The starting design is an antibody Fv that sits against strands and adjoining loops of an Hsp20/alpha crystallin family protein from Phycisphaerae.

Target: MPIETASEGLFGHLGRGAGKMTDPLQKGFVVYSSDTWTPNVNLYETPASYFVCVDLAGVDKEKIDVEVVNQRLTLKGSRLVPSPDFPDVPGESDPAQKRARVHLMEIDHGPFSRVVELPPDANRDGIVANYRQGMLWIEIPRT

Starting design: VH: EVQLQQSGAELVKPGASVKLSCTASGFTFTNYIMHWVKQRPEQGLEWIGRITPSNGATRYDPKFQGKATITADTSSNSAYLQVSSLTSEDTAVYYCARHYFLDTYFDYWGQGTSVTVSS VL: DIQMTQTTSSLSASLGDRVTISCRASQDIIDFLNWYQQKPDGTVKLLIYYADDLYSGVPSRFSGSGSGTDYSLTISNLEQEDVATYFCQQHFGGIWTFGGGTKLEIK

Predicted structure:
């Protein structure tokens, strides 16, 4: 499990905890105030553009909202929990033996929200977004 | 059914302006970025620019800055291209195309509008 | 500005052939490249995006390849309906640029 810190800088995020939140004070301050999770983000700078990479594996592309206002990139959407509809055991007729039991539930699901503060020379009019293979890439040209 | 219906052919005089329309149906217009593309006779495709209908933001190829103006009207699900100070070099077919905001490609194109600049 | 070059402006081939159309960028465009088909009637359709991803509904005889500055579209088992002009398009930096096009004819 990656070690992640609370949002101590402009572009921080609350990390993916093992299972549920164990102690909100240990992980920072934002997790307790909402039932939303915060996707992990990388922000890259090149001479021509900034690139933002957001880990949104399993998110329906059509449920992702991206907005830039006042140099703030806002990401919102929702991720469904992985389905618990597992195949039947062949030849097993006992309903109790067909139910799955959960031993770990660490994958964040439900509504997500993330804000990324962009440098002043980011040109929001030229944004190009691409959701591919579970990653959302956002190119923001520099002025 | 997805449609991008473009306005009819135009015959216009040099020095005038023309305004072309592209009306969308069959999809949520505000989820798409609209692009305009020029094709002169026997030549390739030239990107003119784009508009984000939900907020009106535009971007142009530098060659068309000041020459072309792209607008949109979300109440009519329409994008528009105005080309000013027409010359014979503006004689072309003009296409609109849609671009889902989380993709990088034009997945549906209008039928094109022929513009002829003639005295 | 990024220039996109398709050095072959026209190409003749026979039914069933395998043809390859090339496209070169003036700089690395990091696979930000699409391929479009324009039929003789002017209809334009997307074939390939992100250099090698096949668009939904496009026949599997179309494929894309390449990286960096050099990209290709390959049509295997050429069919009569493939008579068209093929354009590459880059979108690095939020500016879309088309190649000059390669017209494909069946002889």
């Amino acid at each position: 499990m990656p070690i992640e810190t609370a949002s101590e800088g402009l572009f921080g995020h609350l990390g993916r905890g093992a299972g549920k939140m164990t102690d909100p004070l240990q992980k920072g301050f934002v997790v307790y105030s909402s039932d939303t999770w915060t996707p992990n983000v990388n922000l890259y700078e090149t001479p021509a553009s900034y690139f933002v990479c957001v880990d949104l594996a399993g998110v329906d592309k059509e449920k992702i909202d991206v907005e830039v206002v006042n140099q703030r990139l806002t990401l919102k959407g929702s991720r469904l929990v992985p389905s618990p509809d597992f195949p039947d055991v062949p030849g097993e007729s006992d309903p109790a033996q067909k139910r799955a039991r959960v031993h770990l539930m660490e994958i964040d699901h439900g509504p997500f929200s993330r804000v990324v503060e962009l440098p002043p020379d980011a040109n929001r009019d030229g944004i190009v977004a691409n959701y591919r293979q579970g990653m959302l890439w956002i190119e923001i040209p520099r002025t | 059914e997805v449609q991008l219906q473009q306005s009819g052919a135009e015959l216009v005089k040099p020095g005038a302006s023309v305004k072309l329309s592209c009306t969308a149906s069959g999809f949520t217009f505000t989820n798409y970025i609209m692009h305009w593309v020029k094709q002169r006779p026997e030549q390739g495709l030239e990107w003119i620019g784009r508009i984000t209908p939900s907020n009106g933001a535009t971007r142009y190829d530098p060659k068309f800055q000041g020459k072309a103006t792209i607008t949109a009207d979300t109440s009519s699900n329409s994008a528009y291209l105005q080309v000013s100070s027409l010359t014979s070099e503006d004689t072309a077919v003009y296409y609109c195309a849609r671009h889902y905001f989380l993709d990088t490609y034009f997945d549906y194109w209008g039928q094109g509008t022929s513009v002829t600049v003639s005295s | 500005d990024i220039q996109m070059t398709q050095t072959t402006s026209s190409l003749s081939a026979s039914l069933g052939d395998r043809v390859t159309i090339s496209c070169r960028a003036s700089q690395d465009i990091i696979d930000f490249l699409n391929w479009y088909q324009q039929k003789p009637d002017g209809t334009v359709k997307l074939l390939i995006y992100y250099a090698d991803d096949l668009y939904s509904g496009v026949p599997s005889r179309f494929s894309g390849s390449g990286s960096g500055t050099d990209y290709s579209l390959t049509i295997s088992n050429l069919e009569q309906e493939d008579v068209a002009t093929y354009f590459c398009q880059q979108h690095f930096g939020g500016i879309w640029t088309f190649g000059g096009g390669t017209k494909l004819e069946i002889k």

Numbering is sequential along each chain. Binder residues are marked heavy or light, and the rest belong to the target. CDR-H3 makes backbone hydrogen bonds with A129 and Y131 while reaching K61, I64 and V66. CDR-H2 meets the loop around G126, and the light chain covers F51, V128, R132 and E139. All structures and outcomes here are computed, and nothing is measured in a lab.

### Light F92M

Light F92 in CDR-L3 rests against F51. With methionine, computed binding goes up, and this variant becomes the incumbent, the best design so far. The new side chain only grazes E139, so the contacts don't explain the gain.

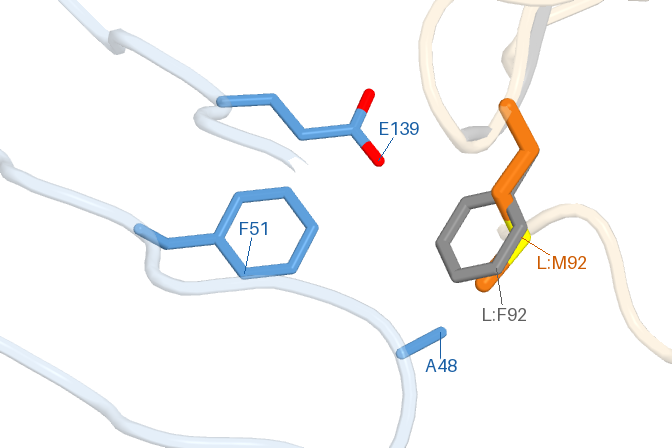
Light F92M, with the old side chain gray, the new one orange, and target A48, F51 and E139 blue. These views use one predicted model apiece and draw its polar contacts as dashes; some don't hold up in repeat predictions, and the text doesn't count them.

### Heavy R50M

Heavy R50 in CDR-H2 hydrogen-bonds to the backbone of I127. The variant ranks far worse. Methionine just brushes D125 and G126, and its side chain cannot donate a hydrogen bond, which probably removes an anchor on this loop.

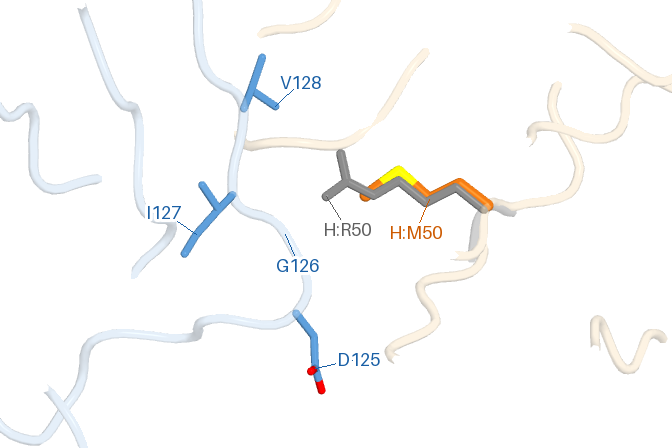
Heavy R50M beside D125, G126 and I127.

### Heavy Y100F

Heavy Y100 in CDR-H3 lies against K61. Removing its hydroxyl leaves computed binding about level, and tyrosine stays. Phenylalanine contacts K61 and E62, suggesting that the ring does the work.

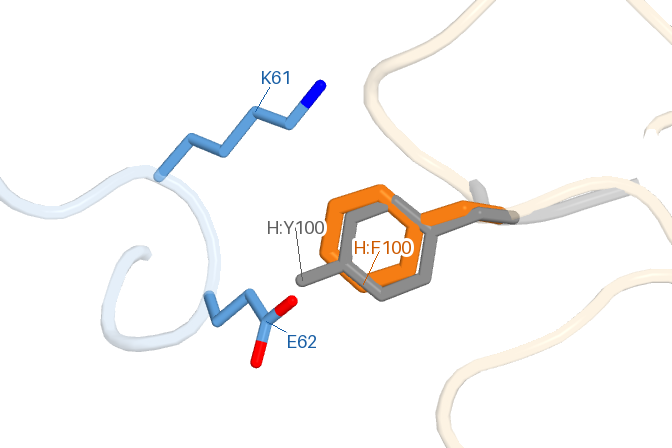
Heavy Y100F with K61 and E62.

### Heavy R59Y, Y100F and D103E

In the incumbent, heavy R59 contacts D125, G126 and P141, heavy Y100 leans on K61, and heavy D103 forms a salt bridge with that lysine. Together the mutations rank worse. Heavy Y59 keeps the same partners and heavy E103 keeps the bridge, while heavy F100 only skims K61 and E62. The longer acid may shift CDR-H3, but its effect is not isolated.

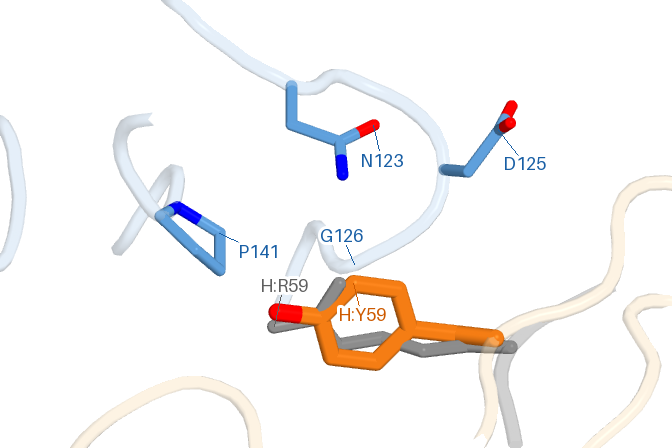
Heavy R59Y near D125, G126 and P141.

### Heavy F101Y

Heavy F101 in CDR-H3 presses on V66. Tyrosine ranks better and is carried forward. It retains that packing and hydrogen-bonds to the backbone of I64 and V66, so the hydroxyl probably helps by satisfying exposed polar groups on this strand. Elsewhere, heavy L102 gains contact with V66, while heavy A57 loses D125 and heavy R59 loses P141.

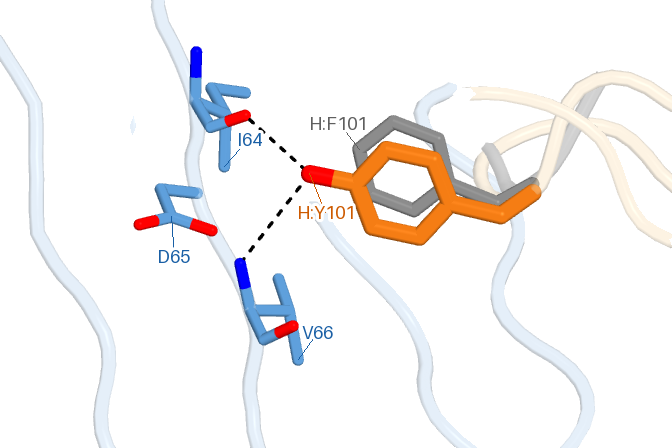
Heavy F101Y alongside I64, D65 and V66.

### Light G94H

Light G94 in CDR-L3 makes glancing contact with G126, V128, E139 and P141. Computed binding goes down sharply with histidine, and the complex can no longer be placed reliably. There may be no room for a ring here.

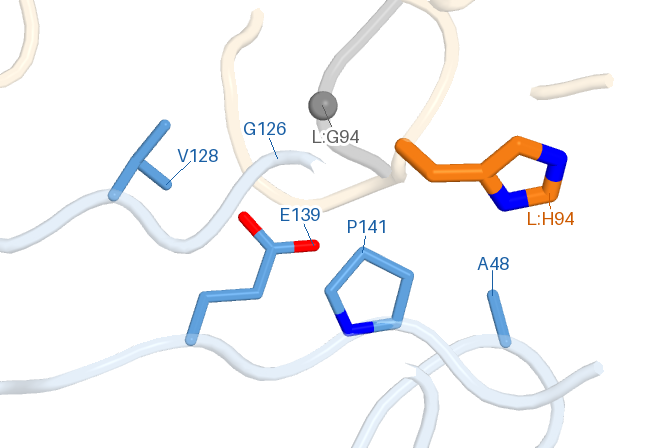
Light G94H among G126, V128, E139 and P141.

### Light G94Y

The same glycine, close to V128 and P141, now becomes tyrosine. This ranks far worse and yields no dependable binding arrangement. Crowding is again plausible, although two bulky replacements say little about smaller ones.

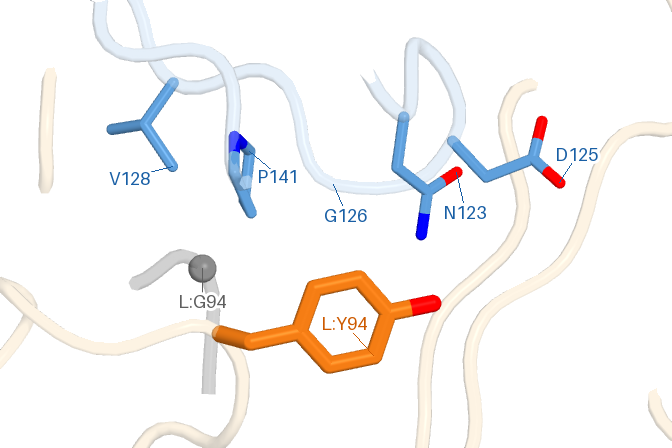
Light G94Y laid onto the earlier design's pose, near G126, V128 and P141.

### Heavy D103P

Heavy D103 pairs its negative charge with K61. Proline sends computed binding far down, leaving the Fv's position uncertain. It removes both the charge and a backbone NH while constraining the loop, and any of these could be responsible.

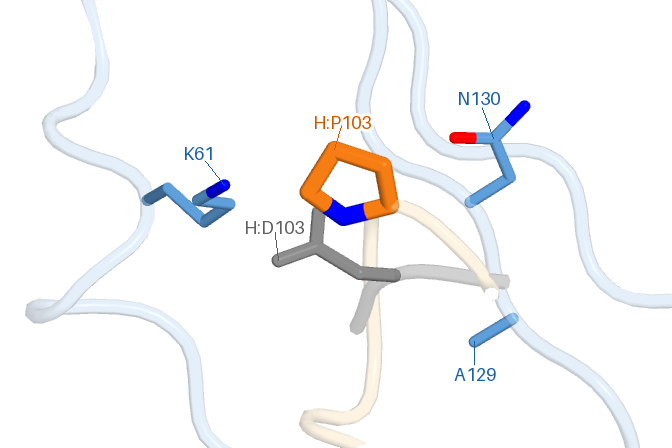
Heavy D103P overlaid on the earlier design's pose, with K61, A129 and N130.

### Heavy Y101L

Heavy Y101 sits on V66 and bonds to the backbone of I64 and V66. The leucine variant ranks worse. Those interactions give way to a faint touch on A129, and heavy L102 also loses V66. Hydrophobicity alone seems insufficient without the ring's reach and its polar tip.

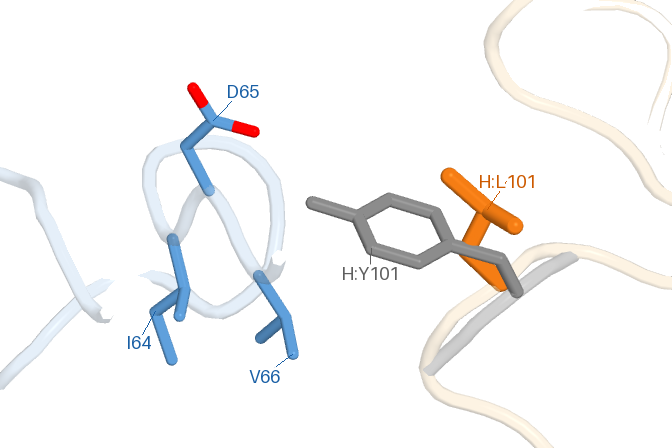
Heavy Y101L with I64, D65 and V66.

### Heavy Y100L

Leucine replaces the heavy Y100 ring that rests on K61. Computed binding drops steeply, and no trustworthy pose emerges. Since phenylalanine is tolerated, the likely need is a flat aromatic face along the lysine side chain.

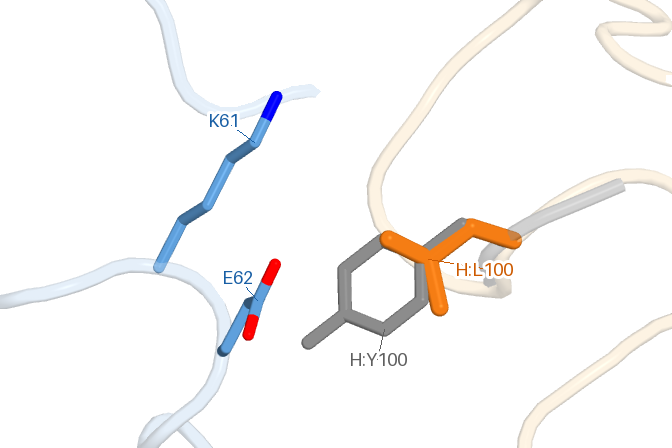
Heavy Y100L next to K61 and E62.

### Light G94N

Asparagine puts a modest polar side chain where light G94 skirts G126, V128, E139 and P141. It ranks far worse, with the docking unresolved. Even this may be too large, or the loop may need backbone angles that favor glycine.

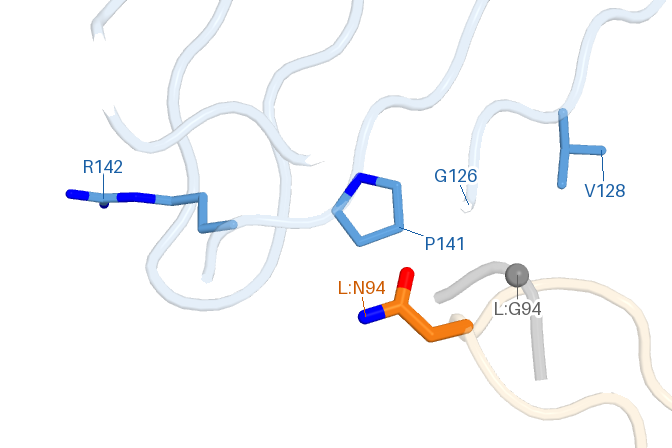
Light G94N placed on the earlier design's pose, near G126, V128 and P141.

### Light G94D

Aspartate brings a negative charge to the same lightly touching position. Again computed binding goes far down and the placement is unreliable. Repulsion from E139 could contribute, but neutral replacements fare badly too, so space or backbone shape is the likelier common cause.

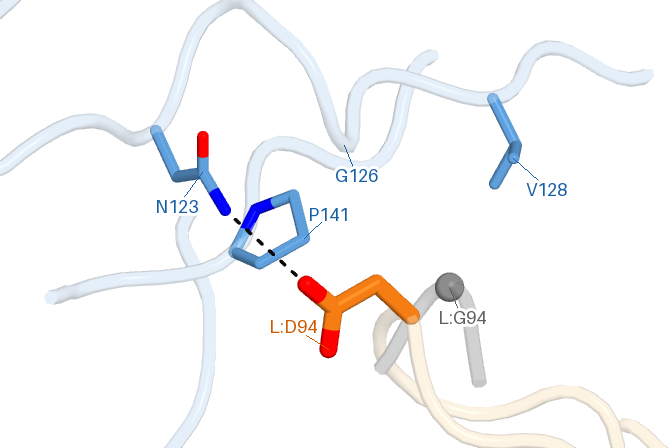
Light G94D with N123, G126, V128 and P141.

### Heavy L102P with light D53E and M92Y

Heavy L102 nestles against K61, I64 and V66 and shares a backbone hydrogen bond with Y131. Light D53 in CDR-L2 forms a salt bridge with R132, and light M92 grazes E139. The combination ranks far worse, with no credible pose to inspect. Proline is a reasonable suspect because it could disrupt backbone pairing, but neither light mutation can be cleared.

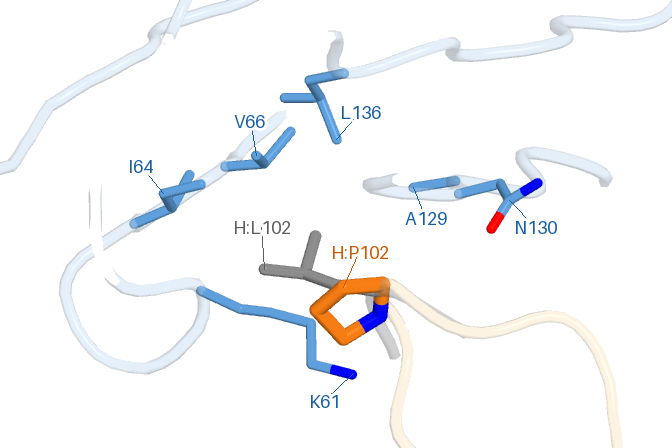
Heavy L102P superposed on the earlier design's pose, among K61, I64, V66 and N130.

### Light F32K

Light F32 in CDR-L1 lies against F51. Computed binding goes down with lysine, which finds no lasting partner on the target. The cost could come from lost aromatic packing or from an unpaired charge near the interface.

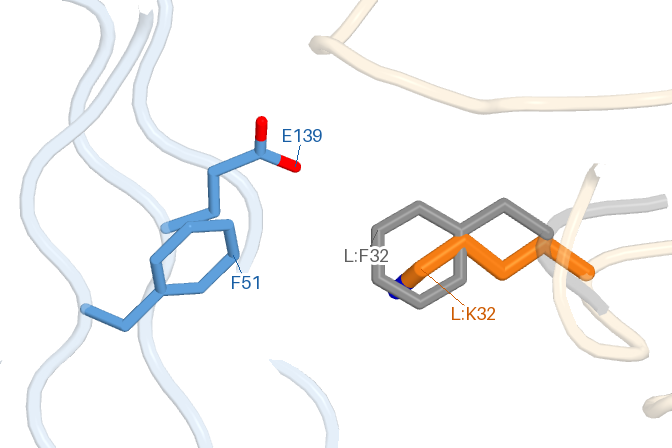
Light F32K near F51 and E139.

### Heavy N31R with light F32G and H91Y

Heavy N31 in CDR-H1 has no stable target contact, light F32 meets F51, and light H91 in CDR-L3 brushes V128 and E139. This variant ranks better, and all three mutations enter the incumbent.

Heavy R31 forms a salt bridge with D65 and a hydrogen bond to the I64 backbone. Light Y91 settles onto V128, while light G32 makes no persistent contact. The new polar and hydrophobic interactions plausibly explain the gain, though no single mutation can take credit. The ring at light 32 is dispensable in this combination, so lysine's earlier cost may reflect its charge or the lack of compensating contacts.

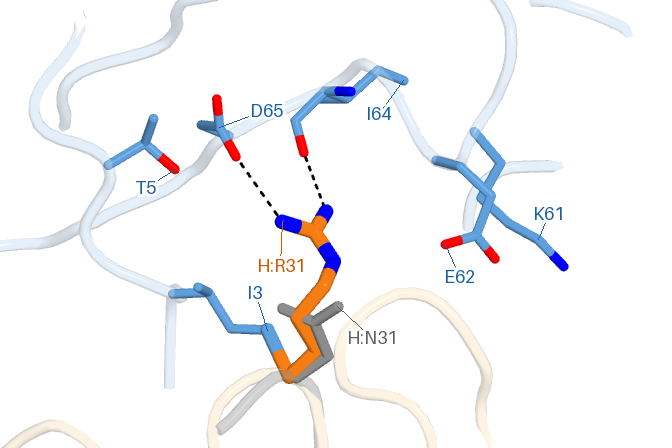
Heavy N31R beside K61, E62, I64 and D65.

### Heavy R50D and Y101K with light Y50K

Heavy R50 now bonds to the backbone of D125 and I127, heavy Y101 holds I64 and V66, and light Y50 in CDR-L2 leans on R132. Computed binding falls a long way, and the interface cannot be modelled with confidence. Likely causes include losing backbone hydrogen bonds at two sites and putting a positive charge beside R132, but their shares are unknown.

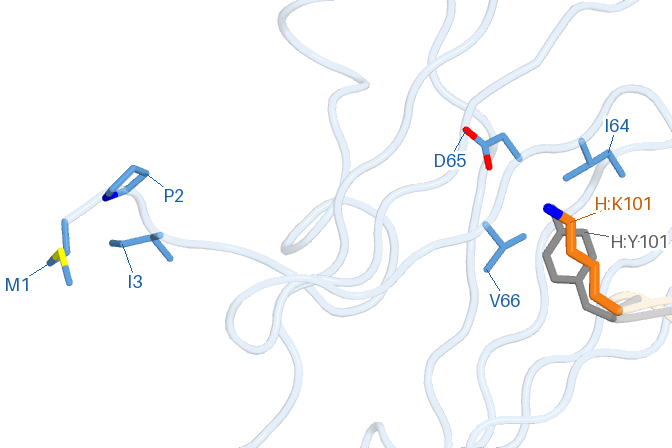
Heavy Y101K near I64, D65 and V66.

### Heavy Y100F in a new background

Heavy Y100 contacts both K61 and E62 in this incumbent. Phenylalanine ranks about the same, so tyrosine is retained. Both contacts persist, again suggesting that the hydroxyl adds little.

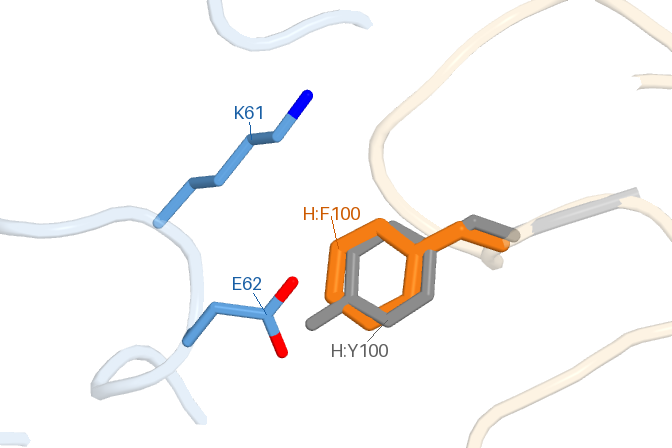
Heavy Y100F alongside K61 and E62.

### The resulting design

The best design carries heavy N31R and F101Y with light F32G, H91Y and F92M. It ranks far better than the start, and its interface is predicted with confidence.

Final design: VH: EVQLQQSGAELVKPGASVKLSCTASGFTFTRYIMHWVKQRPEQGLEWIGRITPSNGATRYDPKFQGKATITADTSSNSAYLQVSSLTSEDTAVYYCARHYYLDTYFDYWGQGTSVTVSS VL: DIQMTQTTSSLSASLGDRVTISCRASQDIIDGLNWYQQKPDGTVKLLIYYADDLYSGVPSRFSGSGSGTDYSLTISNLEQEDVATYFCQQYMGGIWTFGGGTKLEIK

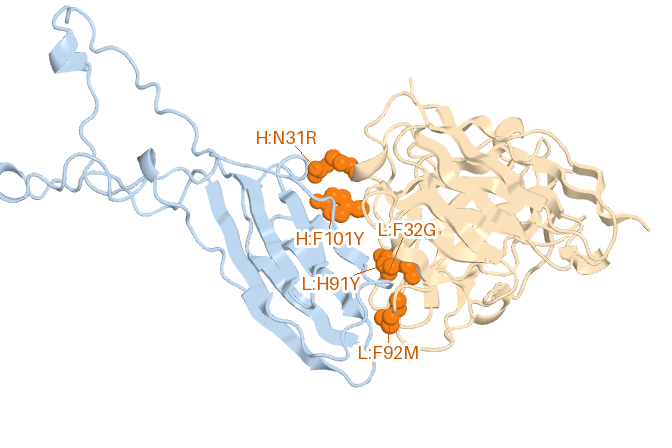
The final complex, with the target pale blue, the binder pale orange, and side chains that differ from the start as orange spheres.

The predictions favor a binder that hydrogen-bonds to the target's exposed backbone. That means arginine at heavy 50 for D125 and I127, tyrosine at heavy 101 for I64 and V66, and heavy L102 pairing with Y131 while its side chain covers I64 and V66. At heavy 100, either tyrosine or phenylalanine supplies the ring against K61.

Around this core, the favored design matches charges, with heavy R31 at D65, heavy D103 at K61 and light D53 at R132. It also sets light Y91 on V128 and light Y50 on R132, though these contacts are not individually shown to matter. Methionine is preferred over phenylalanine at light 92, for unclear reasons.

The predictions argue against replacing light G94 or heavy R50, and against leucine at heavy 100 or 101, lysine at light 32, and proline at heavy 103 or, less certainly, heavy 102.